# Replacements in an antibody Fv against ribosomal protein bL21

The target is large ribosomal subunit protein bL21 from Sulfurovum sp.

Target sequence (residues named without a prefix): MYAIIKASGQQFKVQEGDIICFDNMGLEPKSAVEFKEVLAVDNGELTVGTPFVEGAVVKGEVINEGRDKKVIIYKKRRRKDSKLKRGFRRDFTRVRITKIA

Starting Fv (heavy chain H:, light chain L:, each numbered sequentially): VH: QITLKESGPTLVKPTQTLTLTCTVSGFSVSTSYIHWIRQPPGKALEWLGMISGDSIVVYNAAFMSRLTITKDNSKNQVVLTMNNMDPVDTATYYCARIDRDRISETYWGQGTLVTVSS VL: DIQMTQSPSSLSASVGDRVTITCKASQDIDDFLAWYQQKPGKAPKLLIYDADTLQTGVPDRFSGSGYGTDFTFTISSLQPEDIATYFCQQYLYLPLTFGQGTKLEIK

Co-folded model of the target and the binder:
Amino acid sequence: MYAIIKASGQQFKVQEGDIICFDNMGLEPKSAVEFKEVLAVDNGELTVGTPFVEGAVVKGEVINEGRDKKVIIYKKRRRKDSKLKRGFRRDFTRVRITKIA
Amino acid sequence: QITLKESGPTLVKPTQTLTLTCTVSGFSVSTSYIHWIRQPPGKALEWLGMISGDSIVVYNAAFMSRLTITKDNSKNQVVLTMNNMDPVDTATYYCARIDRDRISETYWGQGTLVTVSS
Amino acid sequence: DIQMTQSPSSLSASVGDRVTITCKASQDIDDFLAWYQQKPGKAPKLLIYDADTLQTGVPDRFSGSGYGTDFTFTISSLQPEDIATYFCQQYLYLPLTFGQGTKLEIK
């Protein structure tokens, strides 16, 4: 059984247990997430949305957030200058797919 | 120019389902984060959940068994549904556009008071 | 969830006084901290974001400072129109969480 979902401007083919990454939205580990832009579901018979499959939802649970490996983790200090780059960090959220309905 | 407006019933009986609609103008719900936040009389604001432009939904764990957030991109609307209302759910309900990475572009609706009583 | 603890809960001051309100986060939120003004029957109005950045159109008598867990909001010279409730909000993590507010009155 799999679904095709749209998230963060990308498409993902997912099965239960798969791990995907999408834009960081401030989610802590164990947070529940729902993906409601479901383009297709195949549970033995393929259902294709126009553009989305009505009533379909893909559920996930957050594992953690991650960062681009090239980004150096600055030591925490009281520095006003550090906020200069906040809008350009490429953080992402790792989510385990828990249910396709 | 940019506005959000909450609409729906102002009086709900215990156990009934509340449905509120956030209608936005001056921007698209298909590219925005829309949050539902409530304020019980005399108390702090409580975050209920949000829906992203790609219809990624996150609920507050304390309410998630009773909440559904949906949206209709063509009507530029976000809908909050809250089941099994109780008098403690009496509050002013707001929808707001809040983006953590562009917080200076935050906009709140005017709010709507929902009273839950017999 | 990140708890936001605000003090004092209420404050009475004279026009022209310097007013200070503090907000403490239960964990490090860097500078993801906003300050709001809310008048009765109105939606919150954003005054300060990123802990110390003044929102467009907000008078410069309002200021904020802090980083990590401890934050301060200041009105340098209180004006009659500043009667309101003020509260902080963290936006680093969901759920968004809010201070319980400080009711500011003028004597």

All structures and outcomes here are computed predictions, and none has been tested by experiment.

## CDR-H2 and the light-chain loops

How does H:I56Y/H:V58F/L:D52E affect the predicted favourability of binding, relative to the starting Fv?

Result: It falls sharply, so the start remains the template, the best design so far. There, H:I56 packs against A7, F22, M25 and F35, H:V58 rests on L27, and L:D52 forms a salt bridge with K83. The candidate cannot be placed reliably on the target. Aromatic rings may crowd this hydrophobic patch, but no replacement can be singled out.

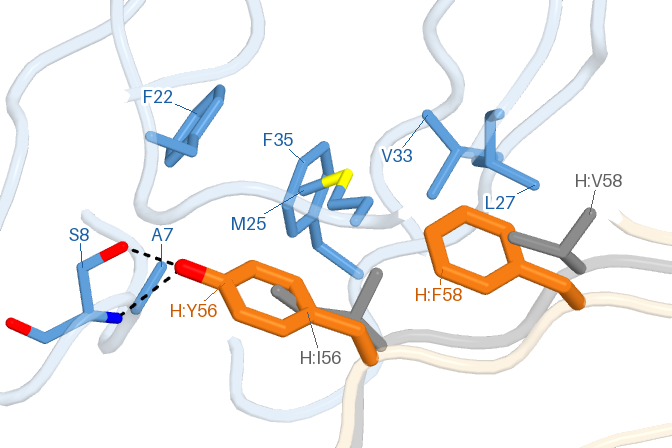
H:I56Y/H:V58F near F22, M25, L27 and F35, with old side chains gray, new ones orange and target residues blue. The close-ups each come from a single predicted structure, whose polar contacts are dashed; some don't hold up in repeat predictions, and the text doesn't count them.

Is H:V58Q/L:L92F/L:Y93R predicted to improve on the template?

Result: No, it is a large step backward. In the template, H:V58 meets L27, while in CDR-L3 L:L92 grazes G26 and L:Y93 lies against G26 and E28. All three replacements thus bear on one target loop, but with no dependable model of the new complex, the cause stays open.

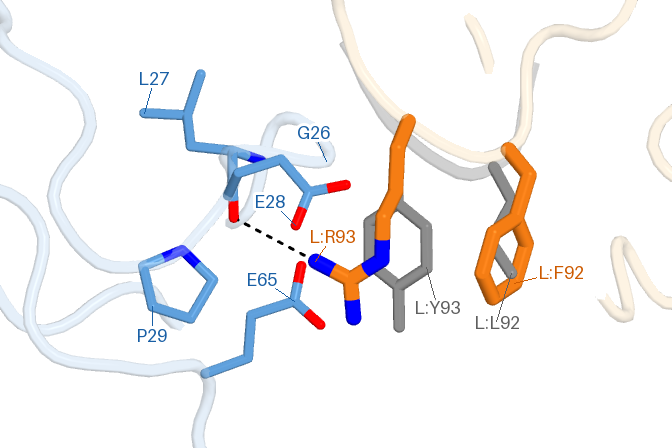
L:L92F/L:Y93R beside G26, L27 and E28.

Is L:D30Y expected to bind more tightly or more loosely than the template?

Result: Neither; it is predicted to bind about as well and is set aside. This CDR-L1 aspartate has no lasting contact, whereas tyrosine hydrogen-bonds to K69 and packs against K69 and V71. Its neighbours L:D31 and L:F32 lose contacts with R86, which may cancel the gain.

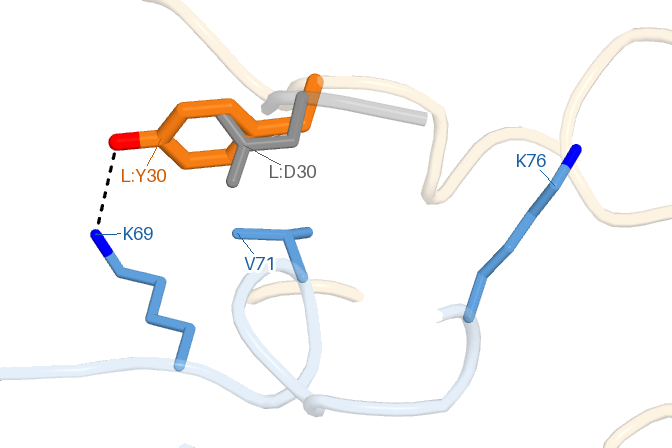
L:D30Y with K69, V71 and K76.

What does L:L92F alone do to the computed favourability of binding?

Result: It goes up, and this candidate becomes the template. Phenylalanine only brushes G26, as leucine does, so its own contacts offer no explanation. The benefit may be indirect, since L:Y93 now reaches L27 and H:R100 settles against G26.

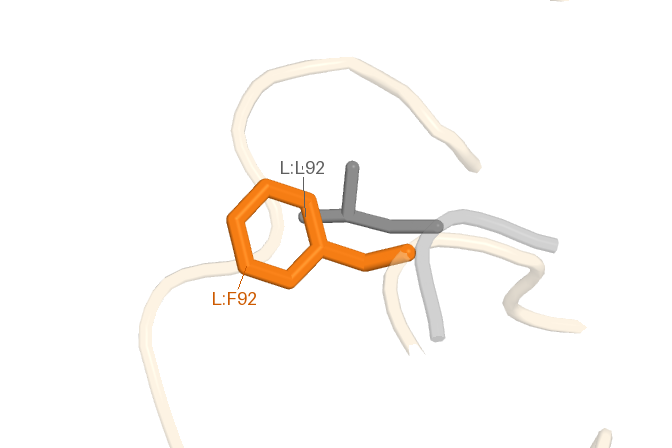
L:L92F, with no target residue near enough to draw.

## Around L27 and R86

Does H:V58Y/H:D101M/L:Q27R make a predicted improvement on the template?

Result: No, it fares far worse. H:Y58 still meets L27, H:M101 in CDR-H3 trades a faint contact with R89 for packing on N24 and F88, and L:R27 turns a faint contact with E28 into a salt bridge. Yet the binder shifts, and H:S55 loses its backbone hydrogen bond with K36. Disturbing CDR-H2 may cost more than the new contacts repay.

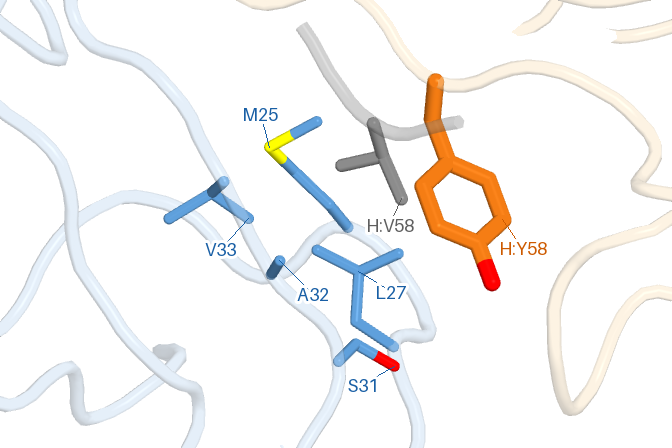
H:V58Y among M25, L27, A32 and V33.

Should we expect tighter or looser binding from H:V58N?

Result: Neither; predicted binding is about the same, and the template stays. Asparagine keeps valine's contact with L27 and adds a hydrogen bond to the A32 backbone, although L:D31 and L:D50 lose salt bridges with R86. A compact polar side chain appears to fit here.

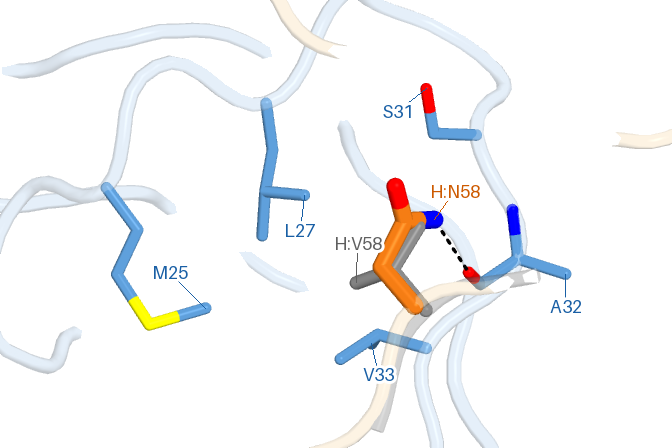
H:V58N next to L27 and A32.

How does the modelled favourability of binding respond to L:F32H?

Result: It rises, and the replacement is carried forward. In the template this CDR-L1 phenylalanine has no persistent partner, and histidine makes only glancing contact with R86. A smaller, more polar ring may suit a position with little to pack against, but the contacts do not establish why.

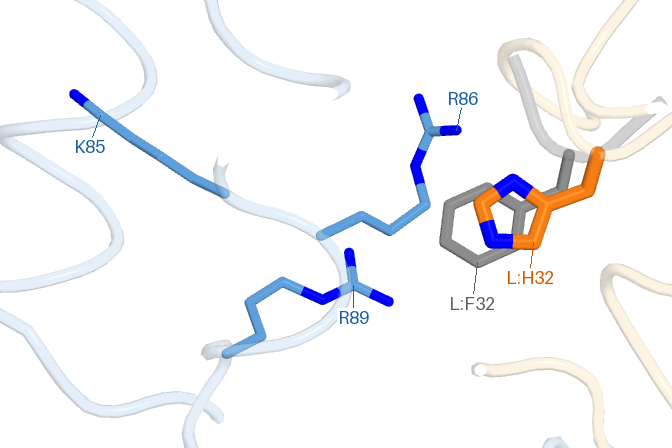
L:F32H near K85, R86 and R89.

## The E34 strand and the G26 loop

Is H:Y59W predicted to be an advance on the template?

Result: No, it is a major setback. Tyrosine skims E34 and K36, while tryptophan presses against E34, and H:S55 loses its packing on K36. The larger ring may unsettle CDR-H2 along this strand, despite a new salt bridge between H:K71 and E37.

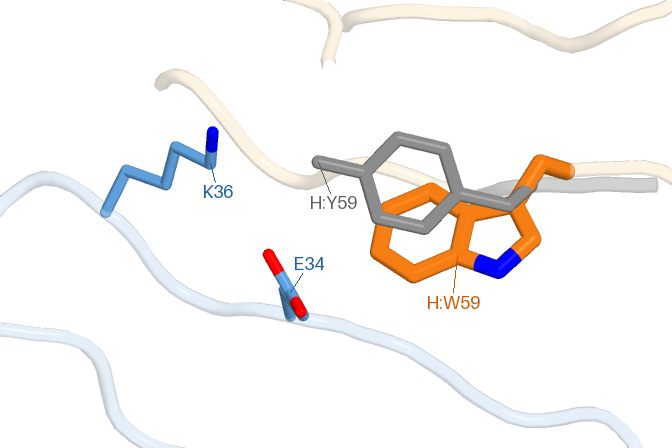
H:Y59W beside E34 and K36.

Does H:V58N/L:Y93R/L:L94N tighten or loosen predicted binding?

Result: Neither; it roughly matches the template and is not kept. H:N58 again bonds to the A32 backbone, and L:N94 preserves leucine's backbone bond with G26 and packing on L27. L:R93 gives up tyrosine's contact with L27 and forms a salt bridge with E28, but sits near the like-charged R90. These gains and costs may balance.

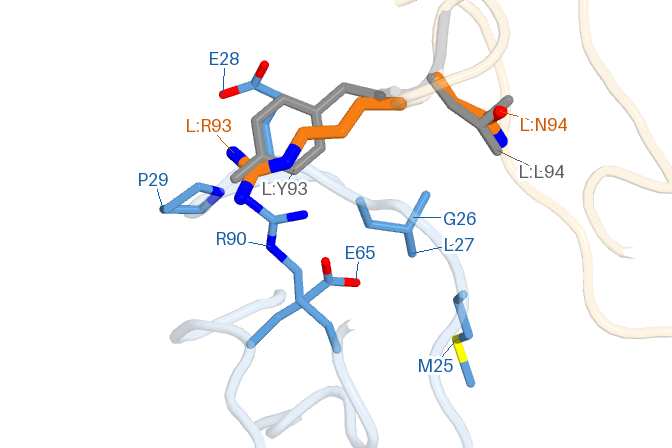
L:Y93R/L:L94N with G26, L27, E28 and R90.

What happens to the predicted favourability of binding with L:Y93H?

Result: It dips slightly, so tyrosine stays. Histidine retains the contacts with G26 and E28 and hydrogen-bonds to E28, but no longer covers L27. The polar bond may not quite make up for the lost hydrophobic contact.

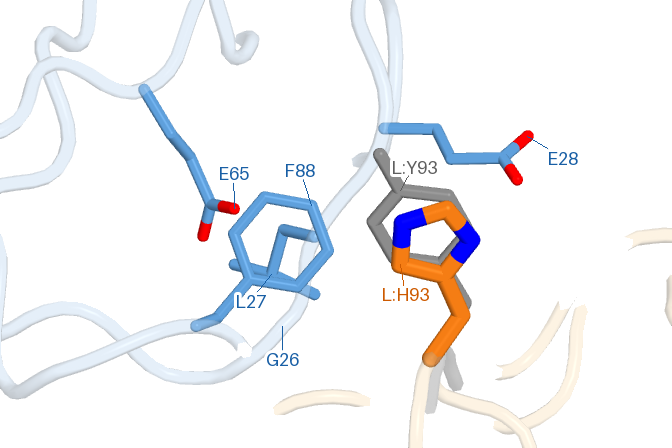
L:Y93H near G26, L27 and E28.

## CDR-L1 and CDR-L3

Is L:D30Y/L:H32F/L:L94Q predicted to improve on the template?

Result: Yes, and it becomes the new template. L:Y30 packs against F88, where aspartate has no stable partner. The restored L:F32 exchanges histidine's light touch on R86 for packing on G87 and F88, and L:F92 also joins F88. L:Q94 gives up leucine's packing on L27, keeps the backbone bond with G26 and adds a hydrogen bond to the M25 backbone.

An aromatic cluster around F88 is a plausible explanation, though no single replacement can take the credit. Context seems to matter, since in earlier templates L:D30Y is neutral and histidine beats phenylalanine at L:32.

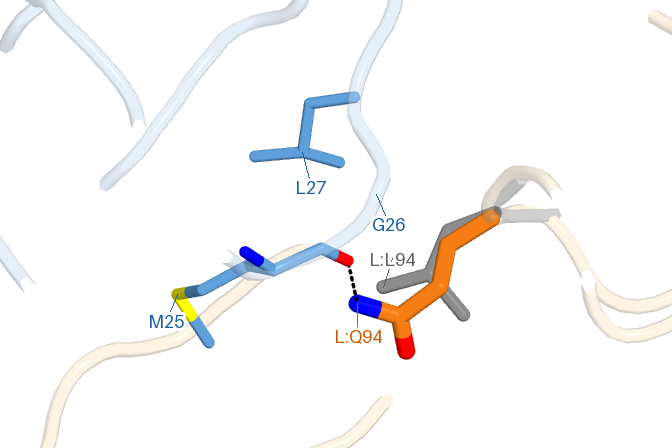
L:L94Q alongside M25, G26 and L27.

## The heavy-chain loops, CDR-L2 and CDR-L3

Is H:S32N/H:V58N/H:I103M expected to bind more tightly or more loosely?

Result: Neither; it is predicted to do about as well, and the template is unchanged. Positions H:32 and H:103 have no regular contact with the target before or after. H:N58 keeps L27 and adds V33, so asparagine again seems tolerated without a clear benefit.

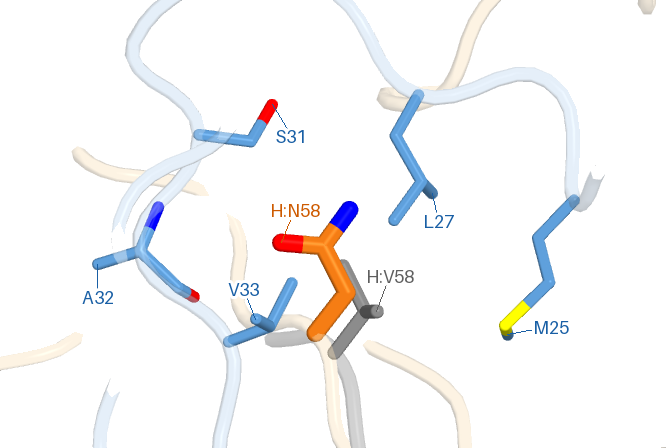
H:V58N near L27, A32 and V33.

How does L:D50Y affect the computed favourability of binding?

Result: It is essentially unaffected, and aspartate stays. Tyrosine packs against R86, which the CDR-L2 aspartate only grazes, and nearby acidic residues gain salt bridges with R79 and K85. However, L:F32 leaves G87 and F88, so one set of contacts may simply substitute for another.

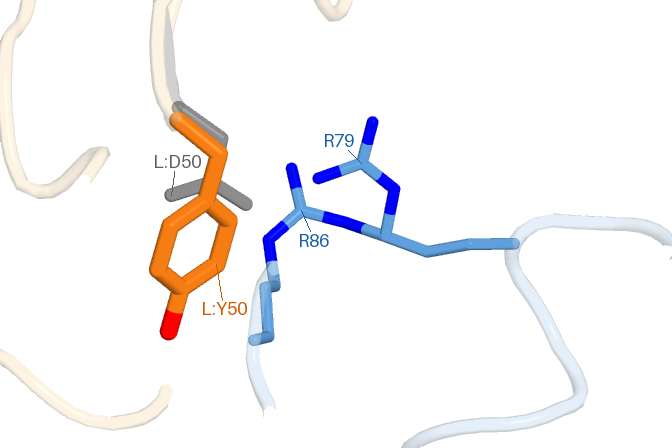
L:D50Y with R79 and R86.

Is L:Y93H a predicted improvement on the present template?

Result: No, it is a large step backward. Histidine again misses L27, this time without a hydrogen bond to E28. In the heavy chain, H:M50 loses its packing on M25, H:S55 on K36 and H:I56 on F22. These wider losses may explain why the same replacement now costs more.

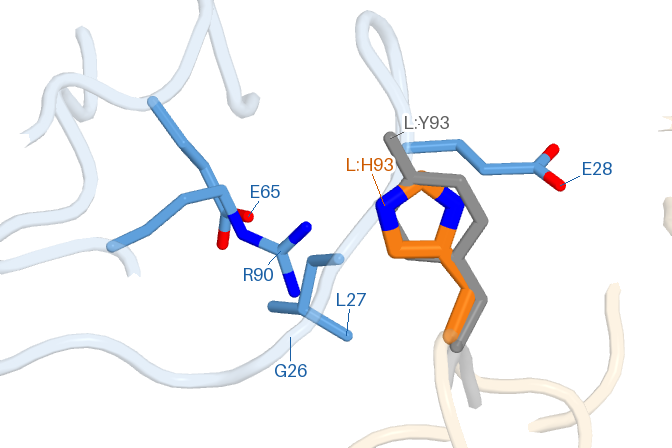
L:Y93H with G26, L27, E28 and R90.

Does H:G53Y give tighter or looser modelled binding?

Result: Neither; it is about level with the template, which is retained. Glycine has only a marginal contact with E37, while tyrosine hydrogen-bonds to D23. In a possible offset, H:D54 loses its bond to the G9 backbone and H:S55 its packing on K36.

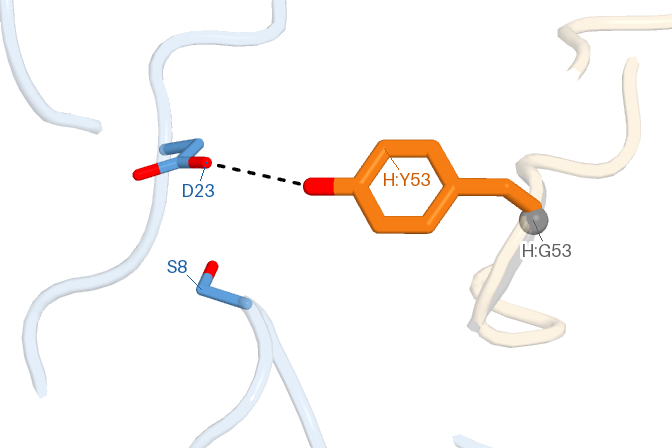
H:G53Y near S8 and D23.

## The whole interface

The best design carries L:D30Y/L:L92F/L:L94Q relative to the start. It is predicted to bind far better, and its interface is modelled with confidence.

Final Fv: VH: QITLKESGPTLVKPTQTLTLTCTVSGFSVSTSYIHWIRQPPGKALEWLGMISGDSIVVYNAAFMSRLTITKDNSKNQVVLTMNNMDPVDTATYYCARIDRDRISETYWGQGTLVTVSS VL: DIQMTQSPSSLSASVGDRVTITCKASQDIYDFLAWYQQKPGKAPKLLIYDADTLQTGVPDRFSGSGYGTDFTFTISSLQPEDIATYFCQQYFYQPLTFGQGTKLEIK

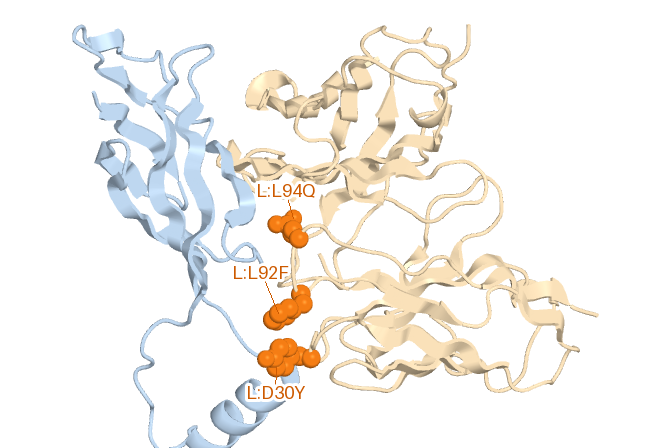
The final complex, with the target pale blue, the binder pale orange and side chains that differ from the start as orange spheres.

What does this target want from a binder? In the heavy chain, the predictions favour an undisturbed CDR-H2, with H:S55 and H:V57 pairing backbone to backbone with K36 and E34, H:D54 bonding to S8 and G9, and aliphatic H:I56 resting on F22, M25 and F35. They favour a compact valine or asparagine at H:58, against L27.

In the light chain, they favour aromatic rings at L:30, L:32 and L:92 together around F88, and tyrosine at L:93 across G26, L27 and E28. The best design also has glutamine at L:94 bonding to the target backbone, and acidic L:D31 and L:D52 paired with R86.

The predictions argue against tryptophan at H:59 and histidine at L:93. Every candidate with an aromatic ring at H:56 or H:58, or glutamine at H:58, also fares far worse, though none of those replacements is tested alone. Overall, they favour adding contacts while preserving the existing hold on the E34 strand and the G26 loop.